Biochemist: Let's work through a computed design series, one step at a time. The target is a beta-hydroxyacyl-ACP dehydratase from Phycisphaerae, possibly a single domain of it, and the binder is a minibinder of 86 residues.

Target sequence: MQFTLVDRLLELDPGKSIVMTKQVSLAEEYLADHFPRFPVLPGVLMLEAAIQASAWLVRSTLDFSASVVTLKTARGVRYGAFVAPGHTLQIRADAVDIQADRSDLKIRGIVDGETAIQGRLELRHINLSTLDPAMAAIEKKLIETLRFRWQDLQRDAMMNKAVA

Starting binder: DDFFILVYPKPLEDKKGKKVFLYVVKDPITGTFRVFIERKNGKDIDVEGVDVPKSLEELLEFIKKKLKDFGELAEEVIKELKRLLQ

Predicted structure:
Amino acid sequence: MQFTLVDRLLELDPGKSIVMTKQVSLAEEYLADHFPRFPVLPGVLMLEAAIQASAWLVRSTLDFSASVVTLKTARGVRYGAFVAPGHTLQIRADAVDIQADRSDLKIRGIVDGETAIQGRLELRHINLSTLDPAMAAIEKKLIETLRFRWQDLQRDAMMNKAVA
Amino acid sequence: DDFFILVYPKPLEDKKGKKVFLYVVKDPITGTFRVFIERKNGKDIDVEGVDVPKSLEELLEFIKKKLKDFGELAEEVIKELKRLLQ
Repeated sequence: MQFTLVDRLLELDPGKSIVMTKQVSLAEEYLADHFPRFPVLPGVLMLEAAIQASAWLVRSTLDFSASVVTLKTARGVRYGAFVAPGHTLQIRADAVDIQADRSDLKIRGIVDGETAIQGRLELRHINLSTLDPAMAAIEKKLIETLRFRWQDLQRDAMMNKAVA
Repeated sequence: DDFFILVYPKPLEDKKGKKVFLYVVKDPITGTFRVFIERKNGKDIDVEGVDVPKSLEELLEFIKKKLKDFGELAEEVIKELKRLLQ
């Protein structure tokens, strides 16, 4: 079974901060059946959610100039209580610095009013075509896919505000 | 198989007795692999992220280099990742 993320955008302050949510399900916890189960899943899941939220802030701020935005380092990471299936993780990322090829962010994740993760992220911004010129066409398609998904996240966020 | 997060179950121990955890994540959007090497640092946790292109050979070679101080456990990890990521 594939690990399925439900990512929703709650708030965006362009260039400054983002708030997103991730729904955690029981099926996702058992993806570790290809690697033995369970004992580190909450930490890995929470950190990945924080990286994804931070990457959306960075990508949208830089108008999708890079095809890959990924973790270089995370420092001072603390995991809180174990996150049970059926709960929603809310991630906030605040940009400390966003540059063309790197960014620095503070992150905090909350589940049921409790801090589940906090830390400081340094991200790298890479173009696949710089690593391998033959990847230029794949890179273009990838960036287009990222823009479409970002548009969907923003549309979903606007509809939820309109209902509220 | 297109798994978003693959977690290696055992802490790895380097030659100095320090424990690390290895996570391999396939980015669900870009299809690229991310490797996290998680180390304890007092009460905090430090994570080194390594991102490689969509080449299984490059991913395995990079992990092999990062795990060279883990001896026989490194060989087990490489074998299992190769099985799961092909």

How does the starting design sit?

Structural biologist: Mostly through its strands. In the binder's strand 1, Ile5 and Val7 lean on the target's Val44, with Ile5 also reaching the target's Phe3. In strand 3, the binder's Arg34 forms a salt bridge with the target's Glu48, and Phe36 lies against the target's Ile51 and Leu71. The binder's strand 4 and the loop after it run beside a target strand, with backbone-to-backbone hydrogen bonds from Ile45 to Val77, Val47 to Ala74 and Gly49 to Lys72. None of this has been measured in a laboratory: the structures are models, and each effect is called from how a structure prediction model scores the interface.

Biochemist: Every mutation we discuss is in the binder, then. The first step is T30S, in the loop between strands 2 and 3, where Thr30 rests on the target's Leu142. What happens?

Structural biologist: T30S is predicted to strengthen binding, so it is carried forward. Serine keeps the hydroxyl but lacks threonine's methyl, and its touch on the target's Leu142 becomes lighter. A lighter contact doesn't explain a gain, so the reason stays open.

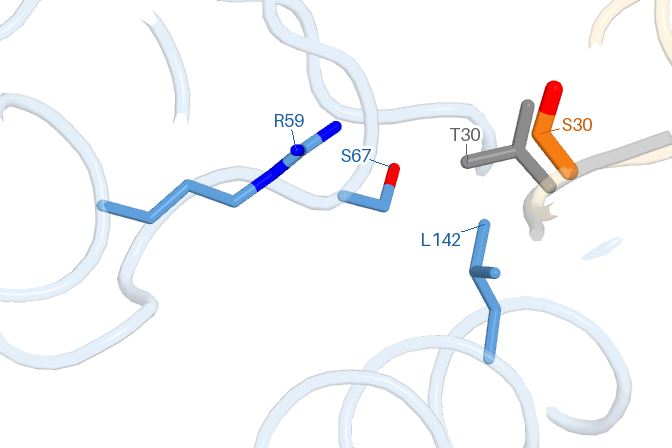
Close-up of T30S, with the old side chain in gray, the new one in orange and the target's Arg59, Ser67 and Leu142 in blue. Throughout, dashed lines are the polar contacts of just the one model drawn; only those that persist from model to model count as bonds in the text.

Biochemist: With Ser30 in place, the next step is V25F in strand 2. Val25 only grazes the target's Glu48. What does a large aromatic do there?

Structural biologist: The modelled interface improves, and V25F joins the current lead. Phe25 now lies against the target's Leu45, while the binder's Phe3 lets go of the target's Leu5. The likely reason is size: phenylalanine offers more greasy surface than valine and finds an apolar partner, where valine had only the edge of a charged one.

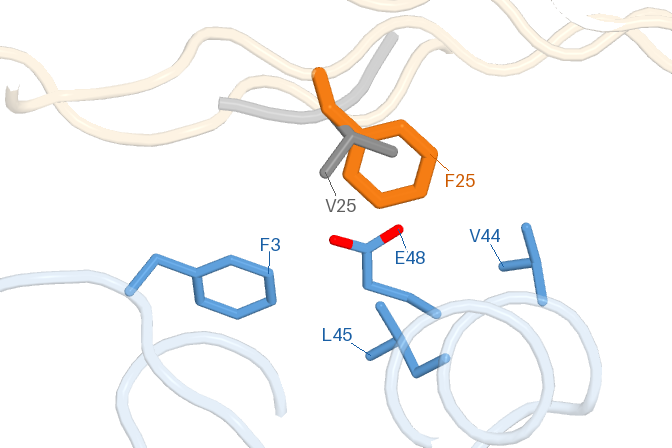
Close-up of V25F, with the target's Phe3, Val44, Leu45 and Glu48 drawn.

Biochemist: Now F4T, in strand 1. In the current lead, the binder's Phe4 brushes the target's Phe3 and His34.

Structural biologist: F4T scores level with the current lead, which stays as it is. Thr4 has no steady contact with the target, so the aromatic ring is given up at no visible cost. Phe4's hold was slight to begin with, which probably explains why so little changes.

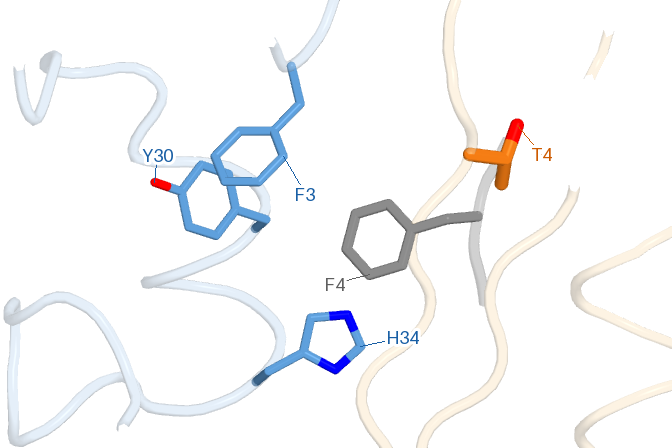
Close-up of F4T, with the target's Phe3, Tyr30 and His34 drawn.

Biochemist: The next step is V52D, in the loop after strand 4. Val52 sits lightly among the target's Val68, Thr70, Ile126 and Leu131.

Structural biologist: This one is expected to be a weaker binder, and it is dropped. Asp52 keeps only a faint touch on the target's Thr70, and the whole pose shifts. The binder's Arg34 settles against the target's Glu48, but Ile29 loses the target's Leu142. The neighbours of residue 52 are largely apolar, so a negative charge is probably a poor match for them.

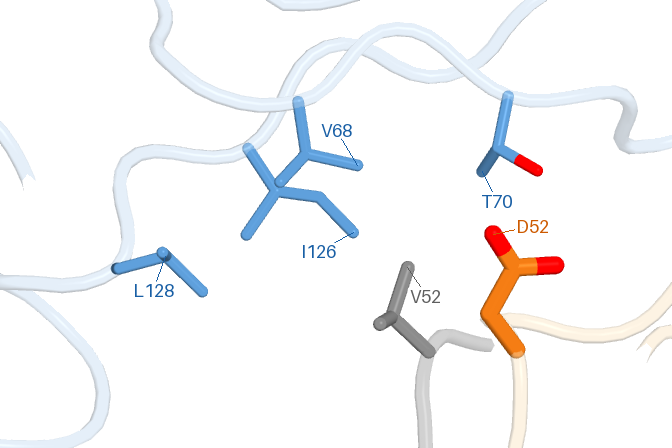
Close-up of V52D, with the target's Val68, Thr70, Ile126 and Leu128 drawn.

Biochemist: Then a double mutation, E38R with K43L. Glu38, in strand 3, hydrogen-bonds to the target's Tyr79. Lys43, in the loop before strand 4, skims the target's Val77 and Arg78.

Structural biologist: The pair underperforms in silico by a wide margin, and the current lead stands. Arg38 loses the hydrogen bond and merely skims the target's Tyr79, while Leu43 rests on the target's Arg78. Farther off, the binder's Phe36 loses the target's Ile51. The missing hydrogen bond may matter, but the mutations came together, so the loss can't be assigned to either.

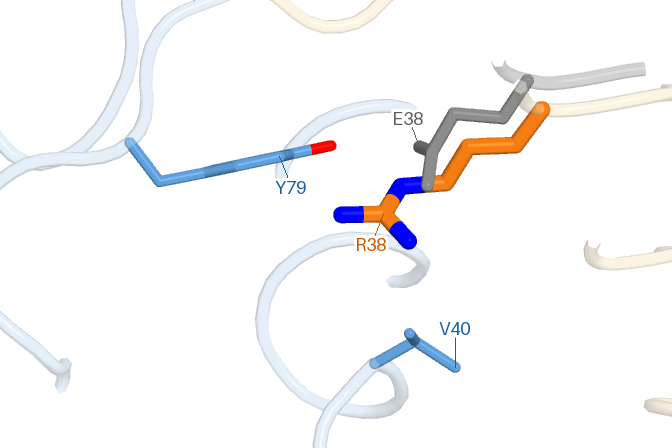
Close-up of E38R, with the target's Val40 and Tyr79 drawn.

Biochemist: Next is K54R, farther along the loop after strand 4. Lys54 lies against the target's Asp132 and Met135.

Structural biologist: There is no real change in predicted binding, so K54R isn't kept. Arg54 holds the same neighbours and adds a salt bridge with the target's Asp132. Lysine already put a positive charge beside that aspartate, which may be why the swap gains nothing.

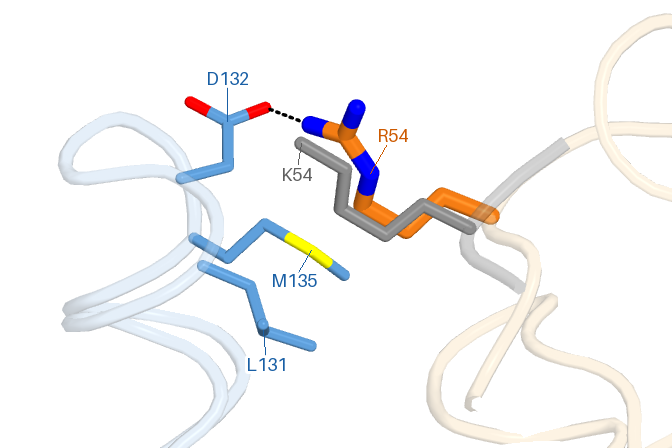
Close-up of K54R, with the target's Leu131, Asp132 and Met135 drawn.

Biochemist: Another double: F36Y with V50S. Phe36, in strand 3, covers the target's Ile51 and Leu71. Val50, in the loop after strand 4, grazes that same Leu71.

Structural biologist: The double mutant outperforms the current lead in silico and replaces it. Tyr36 keeps both apolar neighbours and adds a hydrogen bond to the target's Glu48. Ser50 still grazes the target's Leu71 and now Arg124 as well. Elsewhere, the binder's Ile5 and Val7 reach the target's Phe35, and Phe25 reaches the target's Phe3. Tyrosine's hydroxyl beside a charged residue is a plausible source of the gain, but V50S was never tried apart from it, so the credit stays shared.

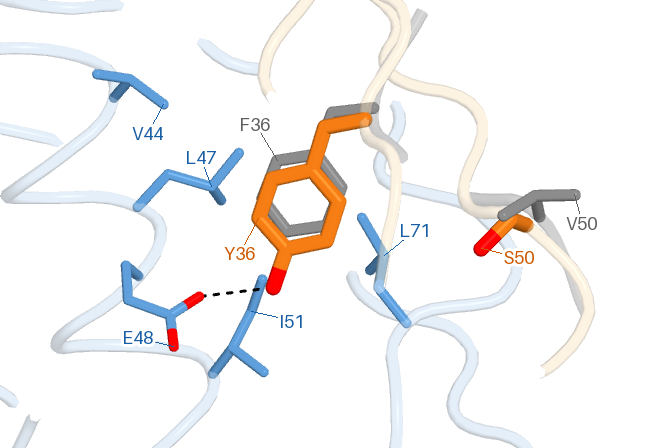
Close-up of F36Y and V50S, with the target's Val44, Leu47, Glu48, Ile51 and Leu71 drawn.

Biochemist: On that new lead, the step is I5E with I29L. Ile5, in strand 1, sits on the target's Phe3 and Phe35. Ile29, in the loop after strand 2, touches the target's Lys141, Leu142 and Thr145.

Structural biologist: Predicted binding holds about even, and the lead is unchanged. Glu5 gives up both aromatics for a faint touch on the target's Met1, and Leu29 keeps only Leu142. The binder's Arg34 also loses its salt bridge with the target's Glu48. Against that, the binder's Asp2 gains a salt bridge with the target's Arg149. Gains and losses may offset each other, though the pairing hides what each mutation does alone.

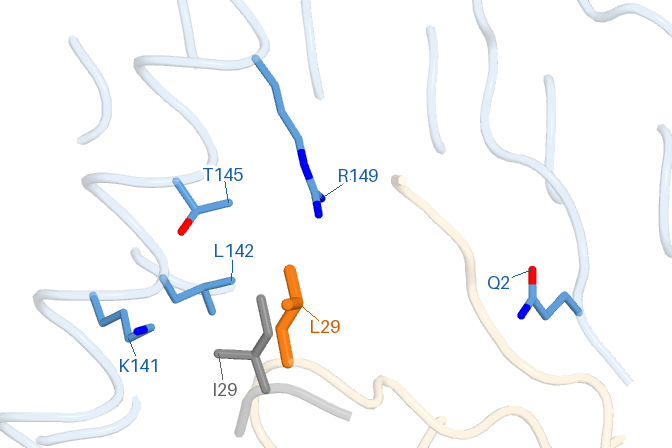
Close-up of I29L, with the target's Gln2, Lys141, Leu142, Thr145 and Arg149 drawn.

Biochemist: Now I45M, in strand 4. Ile45 rests on the target's Val77 and Tyr79, and its backbone hydrogen-bonds with the backbone of Val77.

Structural biologist: I45M neither gains nor loses in the prediction, so isoleucine stays. Met45 keeps the backbone hydrogen bond and its place on the target's Tyr79 but leaves Val77's side. The binder's Ile5 and Val7 also come away from the target's Phe35. Methionine is another apolar side chain of similar bulk, which fits the flat result.

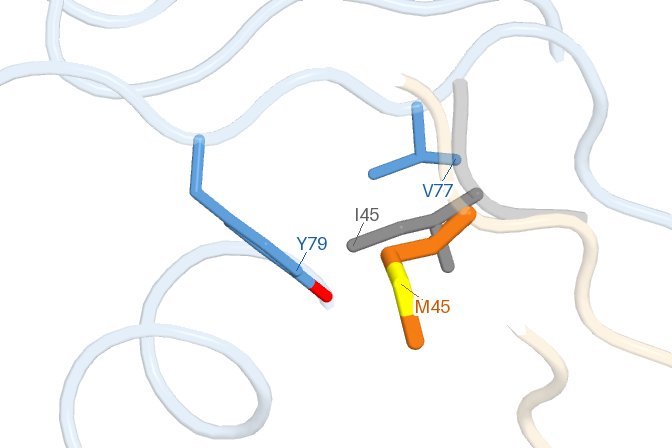
Close-up of I45M, with the target's Val77 and Tyr79 drawn.

Biochemist: The same position again, cut back much further: I45A on the current lead.

Structural biologist: That also scores about the same and isn't adopted. Ala45 loses its side-chain contact with both the target's Val77 and Tyr79, yet the backbone hydrogen bond with Val77 survives. The binder's Glu38 and Lys40 move onto the target's Tyr79, and Lys43 makes a backbone hydrogen bond with it. Taken with I45M, this suggests that side-chain size matters little at residue 45 while the backbone pairing holds.

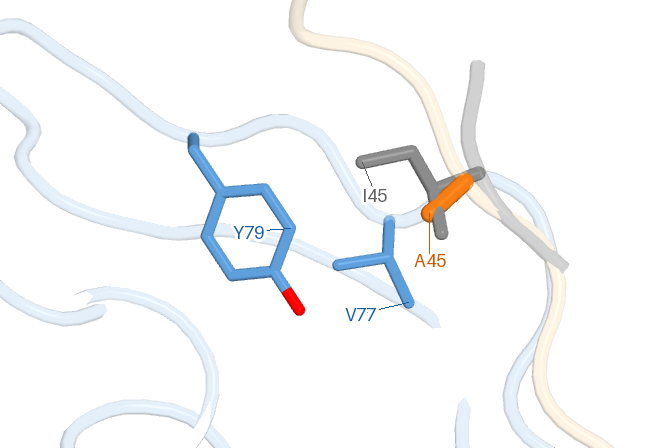
Close-up of I45A, with the target's Val77 and Tyr79 drawn.

Biochemist: Next, P28E, in the loop after strand 2. Pro28 lies against the target's Gln2.

Structural biologist: Again, no clear difference from the current lead, which is retained. Glu28 has no steady partner on the target. The binder's Arg34 loses its salt bridge with the target's Glu48, and Ile5 and Val7 lose the target's Phe35. Those losses would suggest a weaker binder, so the contacts don't explain the level score.

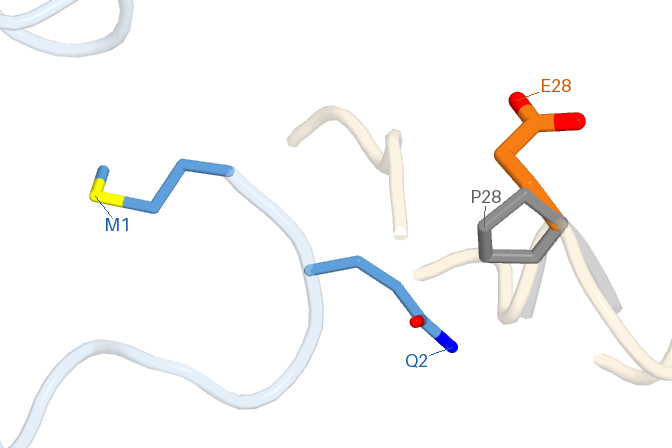
Close-up of P28E, with the target's Met1 and Gln2 drawn.

Biochemist: The following step is P9A, near the end of strand 1. In the current lead, Pro9 has no steady contact with the target.

Structural biologist: P9A is expected to be a stronger binder and becomes the current lead. Ala9 itself only grazes the target's Leu41, so most of the change is elsewhere. The binder's Asp2 gains a salt bridge with the target's Arg149, Phe3 meets the target's Gln2, and Phe4 pairs backbone to backbone with the target's Phe3. In exchange, Ile5 and Val7 leave the target's Phe35, and Arg34 loses the salt bridge with Glu48. Proline restricts the backbone and alanine doesn't, so strand 1 may simply settle better.

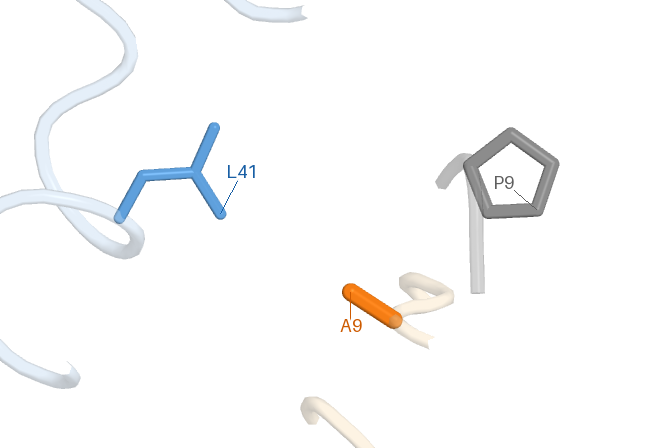
Close-up of P9A, with the old binder laid onto the new pose and the target's Leu41 drawn.

Biochemist: On that lead comes K10R with G49A. Lys10, in strand 1, has no steady target contact. Gly49, in the loop after strand 4, hydrogen-bonds through its backbone with the backbone of the target's Lys72.

Structural biologist: The modelled interface deteriorates badly, and the pair is rejected. Arg10 finds no partner either. Ala49 keeps the backbone hydrogen bond and even touches the target's Leu71 and Lys72. Farther away, the binder's Asp2 loses its salt bridge with the target's Arg149, and Ile29 loses Leu142 and Thr145. From this step alone, the damage can't be pinned on either mutation.

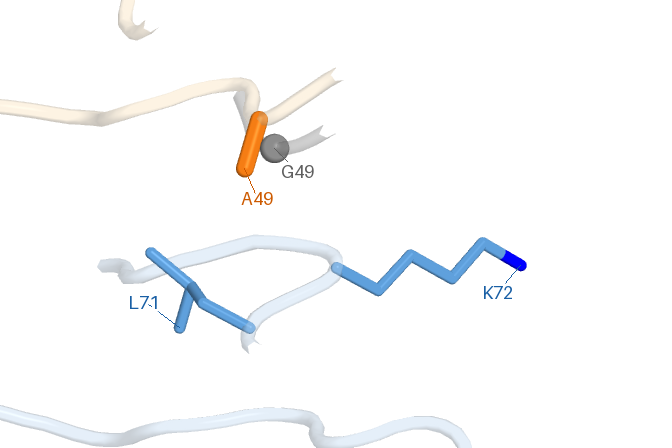
Close-up of G49A, with the target's Leu71 and Lys72 drawn.

Biochemist: Then I5M with D44S. Ile5 now just grazes the target's Met1. Asp44, in strand 4, sits against the target's Gly76 and forms a salt bridge with Arg78.

Structural biologist: Predicted binding barely moves, and the lead keeps both original residues. Met5 touches the target's Met1 as lightly as before. Ser44 stays against the target's Gly76, but, being uncharged, it has no salt bridge with Arg78. That charge pair may add little here, though a small effect of I5M could be masking its loss.

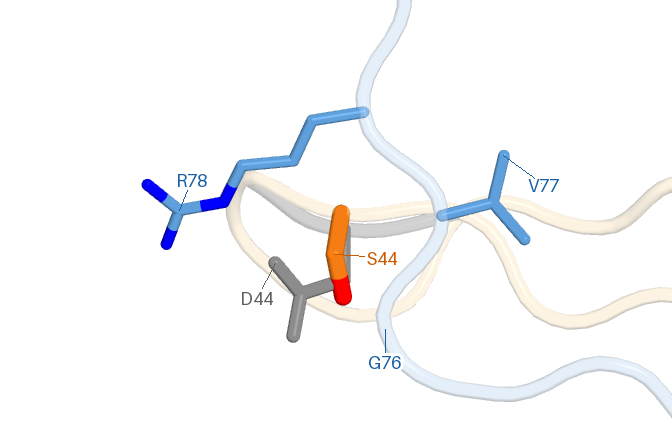
Close-up of D44S, with the target's Gly76, Val77 and Arg78 drawn.

Biochemist: Next is D51N, in the loop after strand 4. Asp51 forms a salt bridge with the target's Arg124.

Structural biologist: D51N scores below the current lead and is set aside. Asn51 only skims the target's Arg124 and Ile126. The two side chains are nearly the same size, so the lost negative charge is the likely reason.

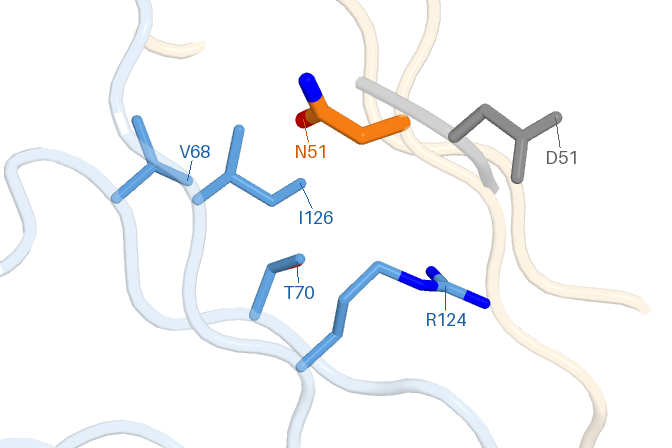
Close-up of D51N, with the target's Val68, Thr70, Arg124 and Ile126 drawn.

Biochemist: Now G49A by itself, without K10R. What does that tell us?

Structural biologist: It is predicted to weaken binding severely, as the pair did, so Gly49 stays. G49A is therefore enough to cause a large loss without K10R. The backbone hydrogen bond with the target's Lys72 is still there, while the binder's Glu38 loses the target's Tyr79 and Lys54 loses Leu131. Glycine has no side chain, and the spot probably can't accommodate even a methyl group comfortably.

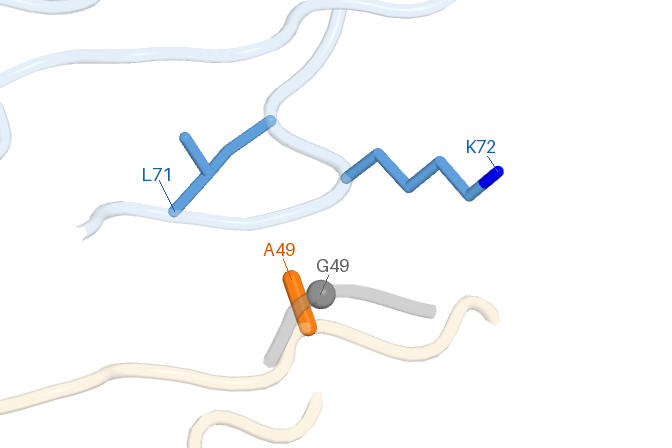
Close-up of G49A on its own, with the target's Leu71 and Lys72 drawn.

Biochemist: And D2H, near the start of the chain, where Asp2 forms a salt bridge with the target's Arg149?

Structural biologist: D2H comes out roughly equal to the current lead and isn't taken up. His2 gives up the salt bridge and rests on the target's Leu142 and Leu146 instead. One kind of contact seems to stand in for the other.

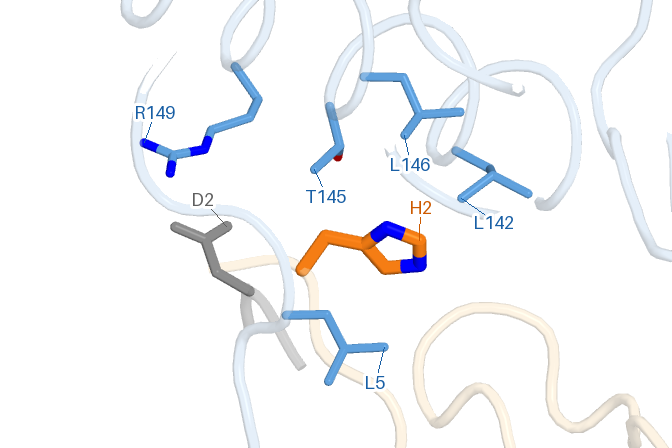
Close-up of D2H, with the target's Leu5, Leu142, Thr145, Leu146 and Arg149 drawn.

Biochemist: So which design comes out on top overall?

Structural biologist: The one reached with P9A. It carries P9A, V25F, T30S, F36Y and V50S, and it scores far above the starting design, with a confidently predicted interface.

Best design: DDFFILVYAKPLEDKKGKKVFLYVFKDPISGTFRVYIERKNGKDIDVEGSDVPKSLEELLEFIKKKLKDFGELAEEVIKELKRLLQ

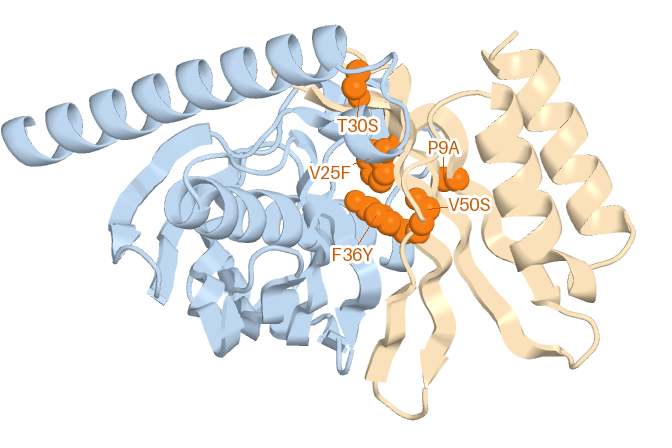
The whole final complex, with the target in pale blue, the binder in pale orange and the side chains that differ from the start shown as orange spheres.

Biochemist: What does this target want from a binder?

Structural biologist: The predictions favor protecting strand 4 and the loop after it. Position 49 should stay glycine, since alanine there is costly even alone. Position 51 wants a negative charge facing the target's Arg124, and position 52 an apolar side chain rather than an acid. In strand 2, position 25 favors a large aromatic near the target's Leu45.

In strand 3, tyrosine at position 36 suits a site with both apolar residues and Glu48, although its gain came together with V50S. Keeping Glu38 and Lys43 is the safer choice, since changing both is very costly and neither was tested alone. In strand 1, alanine is preferred to proline at position 9. Serine is preferred at position 30, for reasons the contacts don't show.

Other places look forgiving. Positions 2, 4, 28 and 54 each accept the one replacement tried, and position 45 accepts methionine or alanine while its backbone pairing holds. Positions 5, 29 and 44 also seem tolerant, but they were changed only in pairs. The main things to avoid are a side chain at position 49, a lost charge at 51 and a buried acid at 52. An extra contact isn't a gain in itself: K54R adds a salt bridge and G49A adds contacts, yet neither is predicted to help.